A loop arginine, in a site otherwise rich in aromatic and aliphatic side chains, is the landmark of this target, a sulfotransferase domain-containing protein from Campylobacter concisus. The structures and binding effects described here are all inferred by computation, and none has been measured.

Target sequence: IDNLKVIVVDRDPRDLFLLNETHWNGASYICDTTNVYEYINWYKTMREHRKIEEKNNNVVYIMIEELIYEYDKSLECLYKFLGLAKDEHINKRQYFNPDVSKNWTRLWEKYPEYKKEVEIIMEHLNEYCYK

Starting 89-residue minibinder: MLSRQEQLELALRLISEMEEDGFDGYPIGVDEETGVPFPVYIDDDGTIDPESALGSDIDYDDYDSFEDYVEALAEKAAEVLEEPRERRR

Predicted complex (target, then binder):
């Protein structure tokens, strides 16, 4: 579609795995996470398929963790991308609240029973982990 | 046509709805003519699937409130994302 702008939102692969295992209970639309190696292959493939040339002004990439932990800075990127002046955004936190979404980050600290799987994910997908 | 403020707030609401419903990791398209945010699918070769973006037949003017429109958009987006994805052999 020629008149489309795209916002690509990605999440740390450790948290995506754990969300499916602990919150979505396999009801999500990502791959089956019961085998961590199949998940790793799926995640890598998914991120490779999302590569769009950096010079495309109609695409912006953000990690959800940036929107959560660096909310004002991430919003400034979205303002530029959508052509919105900073002072026109008056309903901050009403439709996306970083204090709520923060509860779904760093889940590996809350679920030590998945320590082995998280370590395998970090080994194979370190480049995609949020720093 | 939605205002730029409404475009941003709908995109943020859609991000939040996708996070809650297990659609996390899907890109969001915004139609420059209408400003309507909608989840889009990226094909195996990195091409944005125009049929997922064209699935937005929800007209903002048909709804009594912004909240009603947002709920209808979220329901339609969930329908698009539930389609089977058997792209590789």

The binder's first helix lies along a hydrophobic surface that includes target L67, L78 and F96. Binder E19 and D24 form salt bridges with the arginine, R11, while a binder strand pairs with the backbone of target K5 and I7. Substitutions always refer to the binder. Each variant is compared with the template, the best design up to that point.

The first variant is L12->Q, at a leucine of the first helix that rests against target L67, L75 and F96. Predicted binding is weaker, and the binder has no reliable placement. A polar amide is probably a poor match for such greasy neighbours. The leucine stays.

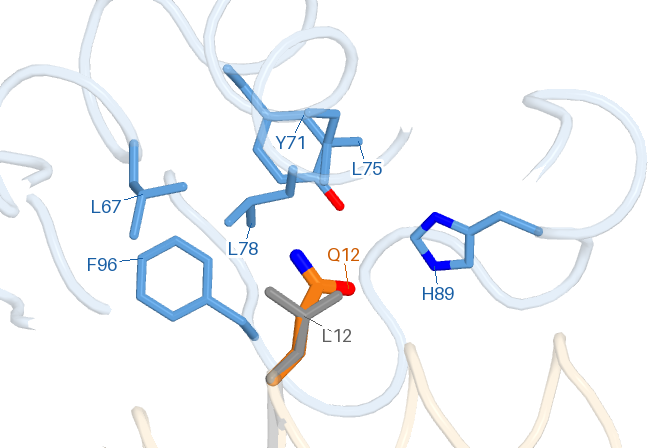
L12->Q near target L67, L75 and F96, with the old side chain gray, the new one orange and target residues blue. The close-ups each come from a single predicted structure, whose polar contacts are dashed; the text follows the consensus of the predictions, so the two can differ.

E19->Y, D31->L and D44->T come together. Helical E19 pairs with target R11, hydrogen-bonds to S101 and touches W104. Strand residue D31 grazes target N3 and L4, and loop residue D44 meets H49. The set is predicted to be neutral and is not kept. Y19 gives up the salt bridge but lies against target R11, I64, I68 and W104, while L31 reaches target L4 and T44 retains H49. Added hydrophobic contact may offset the lost polar bonds.

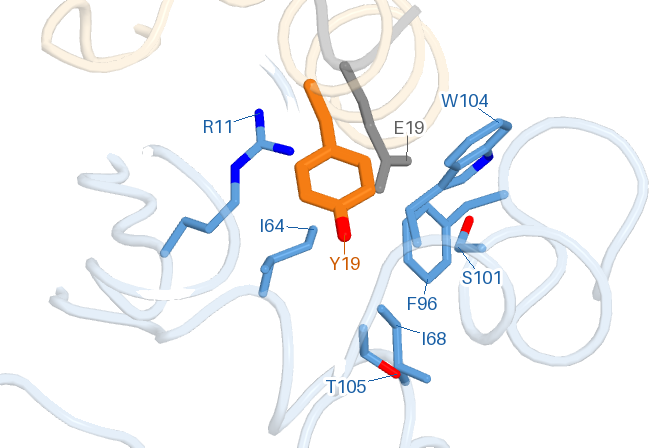
E19->Y with target R11, I64, S101 and W104.

R4->L and R13->K both alter the first helix, where R4 hydrogen-bonds to the backbone of target G83 and touches L84, and R13 leans on target Y95. The modelled interaction gets stronger, and this becomes the template. The new leucine contacts target G83 and L84 without the hydrogen bond, and K13 keeps Y95. That bond appears dispensable, though the gain cannot be assigned to either substitution alone.

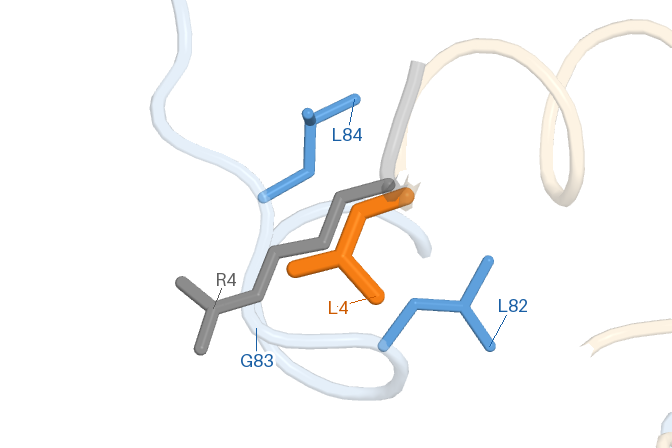
R4->L beside target L82, G83 and L84.

Next, L12->F is paired with E33->R. In this template L12 contacts target F96, and loop residue E33 only brushes target N3. By the model, the variant is far less likely to bind, and it is dropped. No dependable pose emerges. The ring may be too bulky for the leucine's space, although the charge reversal could also contribute.

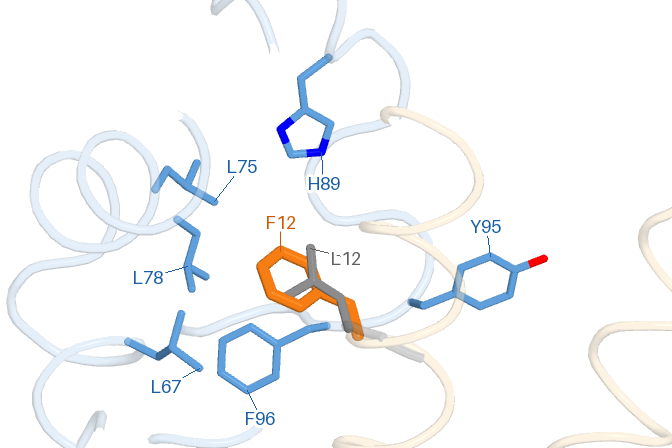
L12->F among target L67, L75, L78 and F96.

L4->Y, S16->L, E32->H and D45->M span the first helix and two loops. Binder L4 sits against target G83 and L84, and S16 skims Y95 and F96. E32 touches target N3 and K5, with a backbone bond to N3, while D45 has no regular partner. The combination is predicted to be strongly deleterious and is discarded. With the pose uncertain, no culprit can be identified, but lost charge attraction between E32 and target K5 is one possibility.

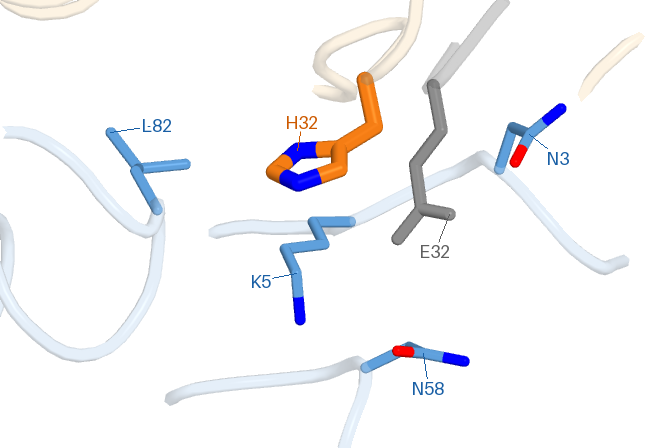
E32->H near target N3 and K5.

Another variant combines I28->L, V40->T and E67->L. Strand residue I28 pairs with the backbone of target I7, loop residue V40 grazes V6, and E67 in the second helix hydrogen-bonds to Y95. Predicted binding is much weaker, so the template stands. The model cannot place this binder with confidence. Leucine favors strands less than isoleucine does and cannot replace glutamate's hydrogen bond, and either change might matter.

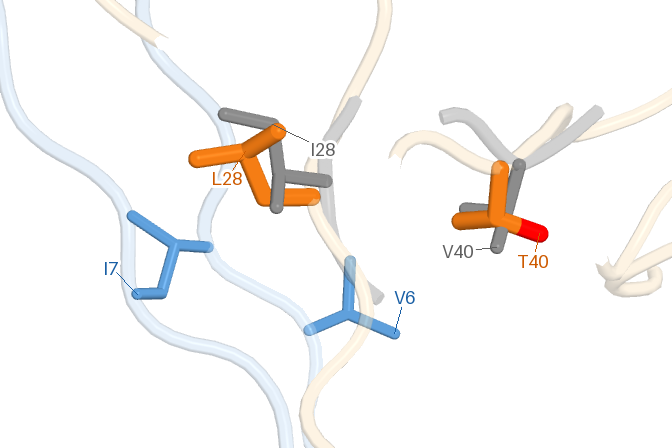
I28->L and V40->T with target V6 and I7.

I42->K changes a loop residue that has no consistent contact with the target. It is predicted to be beneficial and enters the template. K42 only brushes target V8 and M46, and the backbone bond from binder G25 to target R50 disappears, so the contacts do not explain the gain.

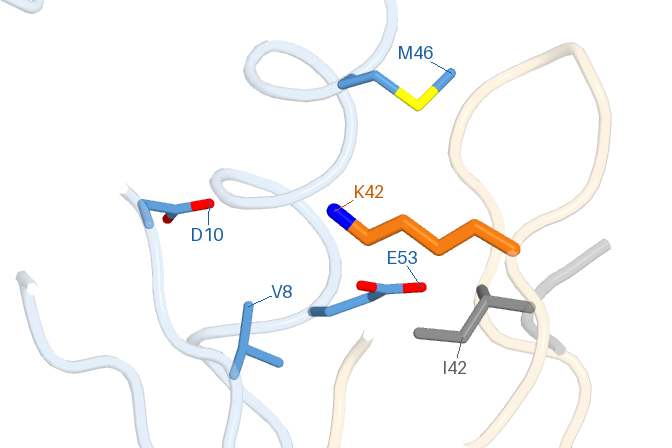
I42->K near target V8, M46 and E53.

D24->L and K42->N are both loop substitutions. D24 forms a salt bridge with target R11 and touches W24, while K42 lies at the margin of V8 and M46. The modelled interaction gets weaker, and neither is retained. L24 merely skims target W24 and I30, N42 has no lasting contact, and binder F23 loses target Y29. Removing the arginine's partner is a plausible cause, but so is giving up the lysine.

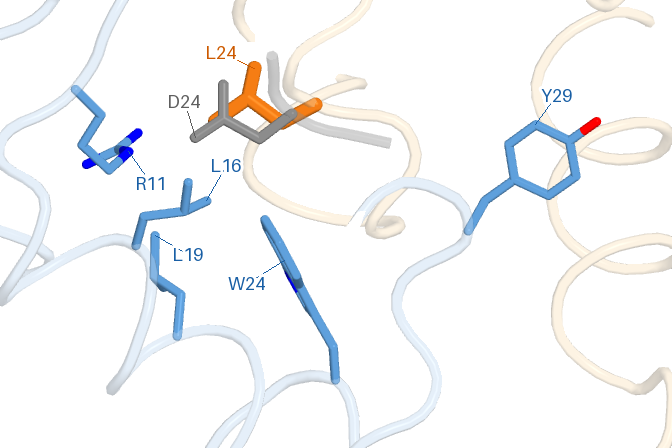
D24->L with target R11, L16, W24 and Y29.

Q5->R alters a first-helix residue in light contact with target L84, E88 and I90. The model rates this variant less likely to bind, and Q5 remains. Despite the nearby glutamate, the arginine finds no stable partner. Binder L4 loses target G83 and L8 loses H89, while contacts appear further along, suggesting that the helix shifts unfavorably.

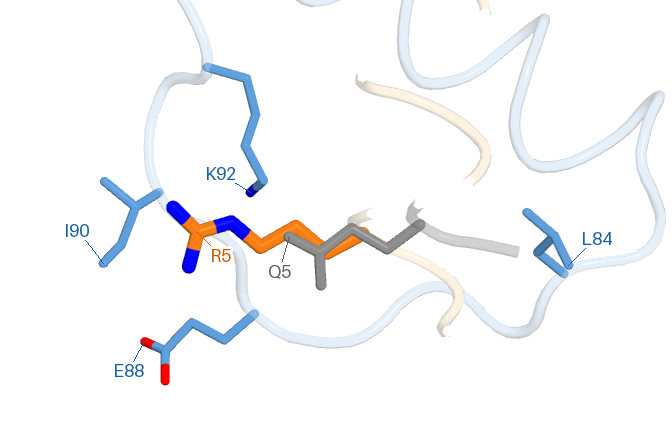
Q5->R near target L84, E88 and I90.

Y41->D, P84->L and R85->Y follow. Binder Y41, in a loop, and P84, in the second helix, have no persistent contacts, and R85 just reaches target Y29. Predicted binding is stronger, and all three are carried forward. Y85 lies against target S28 and Y29, whereas the other two new residues remain unengaged. The aromatic ring may cover this loop better, and removing proline may steady the helix, but the effects are not separated.

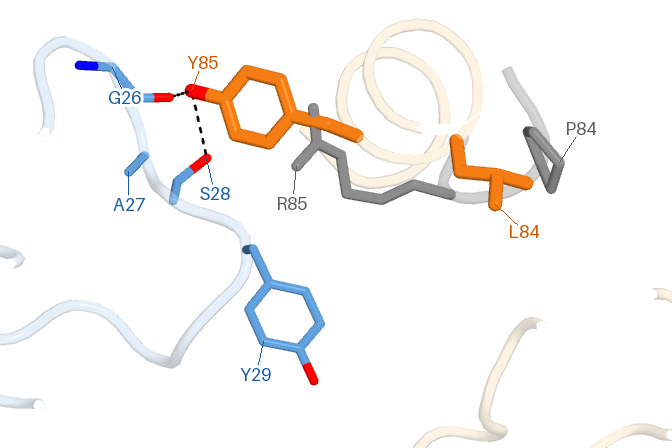
R85->Y and P84->L by target A27, S28 and Y29, with the old binder laid onto the new pose.

T47->H comes with F66->L. Loop residue T47 touches and hydrogen-bonds to target H49, and F66 in the second helix rests on target Y95. The pair is predicted to be deleterious and is set aside. H47 keeps the contact but not the hydrogen bond, L66 hardly reaches Y95, and binder Y26 loses target Y29. Any of these losses could account for the result.

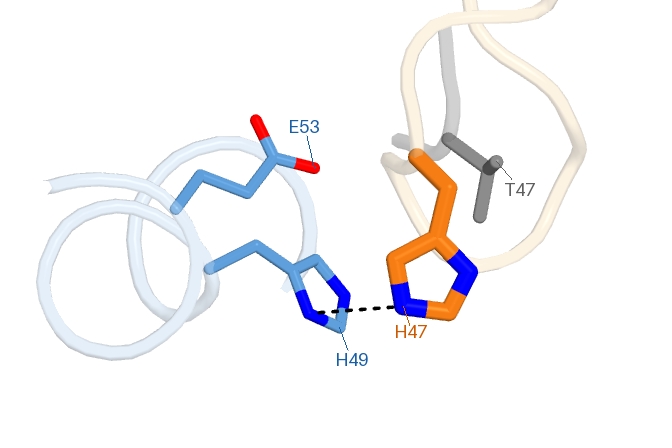
T47->H with target H49 and E53.

The next variant carries L4->K, Y26->V, V30->I and D45->Q. Binder L4 touches target G83 and L84, loop residue Y26 meets Y29, strand residue V30 pairs with the backbone of K5, and D45 grazes T45, M46 and H49. This design is more likely to bind, by the model, and becomes the template. K4 retains target L84, V26 retains Y29, I30 preserves the strand pairing and Q45 stays peripheral. Binder P27 regains target V8, but such small changes offer no clear explanation.

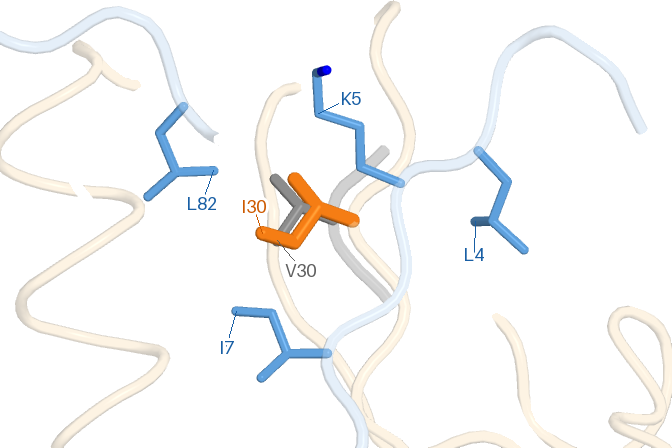
V30->I with target L4, K5, I7 and L82.

E20->D shortens a first-helix side chain that lightly touches target W24. Predicted binding is essentially unchanged, and E20 is kept. The aspartate skims target H23 and W24, consistent with a peripheral position where either acid serves.

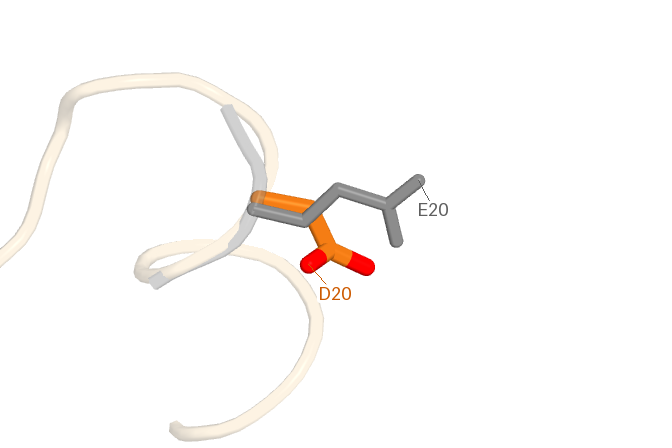
E20->D, with no target residue close enough to be drawn.

P50->Y replaces a loop proline at the fringe of target I1 and L4. The substitution is predicted to be neutral and is not adopted. Y50 contacts target I1 and V6 and hydrogen-bonds to N56. Perhaps losing the proline's rigidity cancels the benefit.

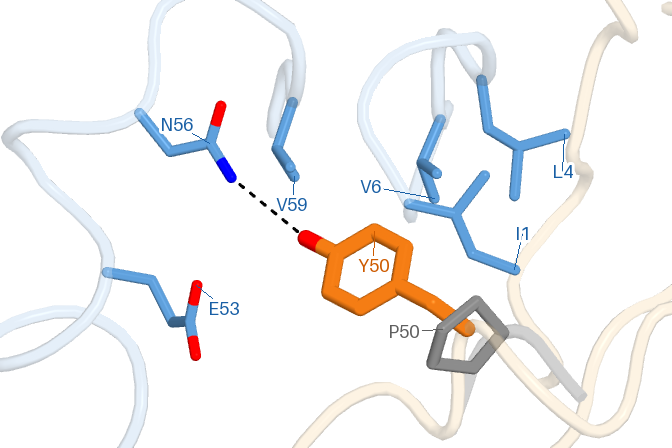
P50->Y near target I1, V6 and N56.

V40->L enlarges a loop residue that has no steady partner in this template. The modelled interaction stays about the same, so the valine remains. L40 reaches target V6 and nearby binder residues gain hydrogen bonds to H49 and R50, but binder I48 loses V6. One contact may simply be replacing another.

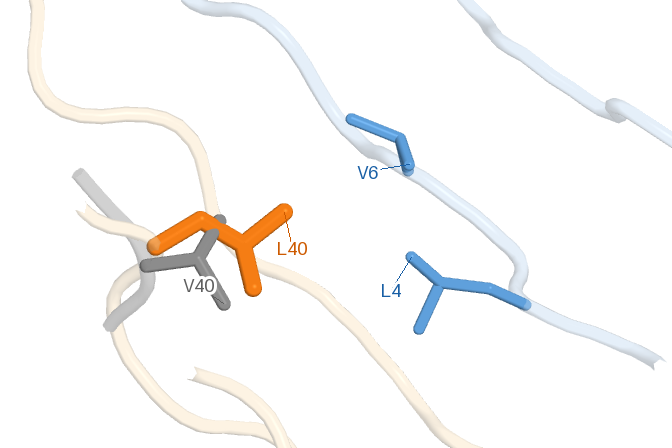
V40->L with target L4 and V6.

I15->T, D24->H and I48->L are made together. Helical I15 nestles against target V9, L67 and F96. D24 pairs with target R11 and touches L16 and W24, and loop residue I48 contacts V6 and E53, with a backbone bond to E53. The set is predicted to be highly deleterious and is not kept. T15 holds only target V9, H24 touches D10, R11 and L16 without a salt bridge, and L48 trades V6 for V59. Binder E19 also loses its bond to target S101. Weakening the hydrophobic and charged anchors at once probably explains the drop.

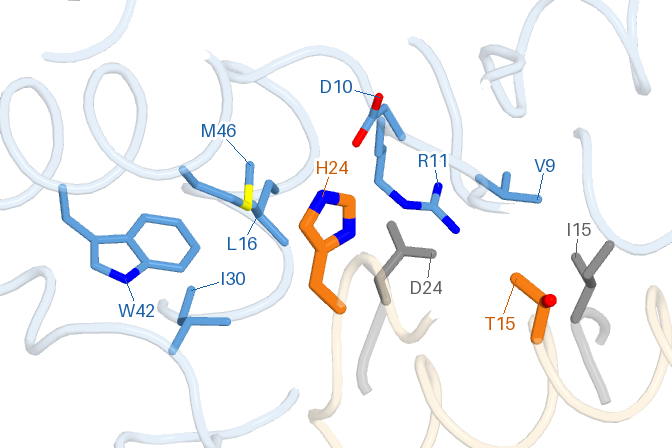
D24->H and I15->T with target V9, D10, R11 and L16.

The best design is therefore the one that introduces L4->K, Y26->V, V30->I and D45->Q, inheriting K13, D41, K42, L84 and Y85 from earlier templates. It has a confidently modelled interface and far stronger predicted binding than the start.

Final sequence: MLSKQEQLELALKLISEMEEDGFDGVPIGIDEETGVPFPVDKDDQGTIDPESALGSDIDYDDYDSFEDYVEALAEKAAEVLEELYERRR

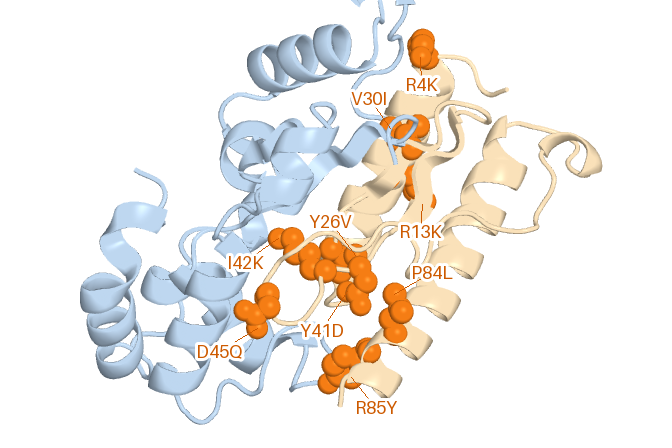
The final complex, with the target pale blue, the binder pale orange and side chains that differ from the start as orange spheres.

For this target, the predictions favor a helix with aliphatic side chains at binder positions 8, 12 and 15, covering the surface from target L78 and L82 to L67 and F96. They favor aspartate at 24 facing target R11, while position 19 appears to accept glutamate or tyrosine. Isoleucines at 28 and 30 suit the backbone pairing with target I7 and K5. Aromatic residues at 66 and 85 cover target Y95 and Y29, and lysine is preferred to isoleucine at 42.

The clearest things to avoid are glutamine at 12 and arginine at 5. Variants that enlarge L12, make I15 polar or remove D24 also have weaker predicted binding, although each carries other substitutions. Extra hydrophobic bulk at 40 or 50 brings no predicted gain.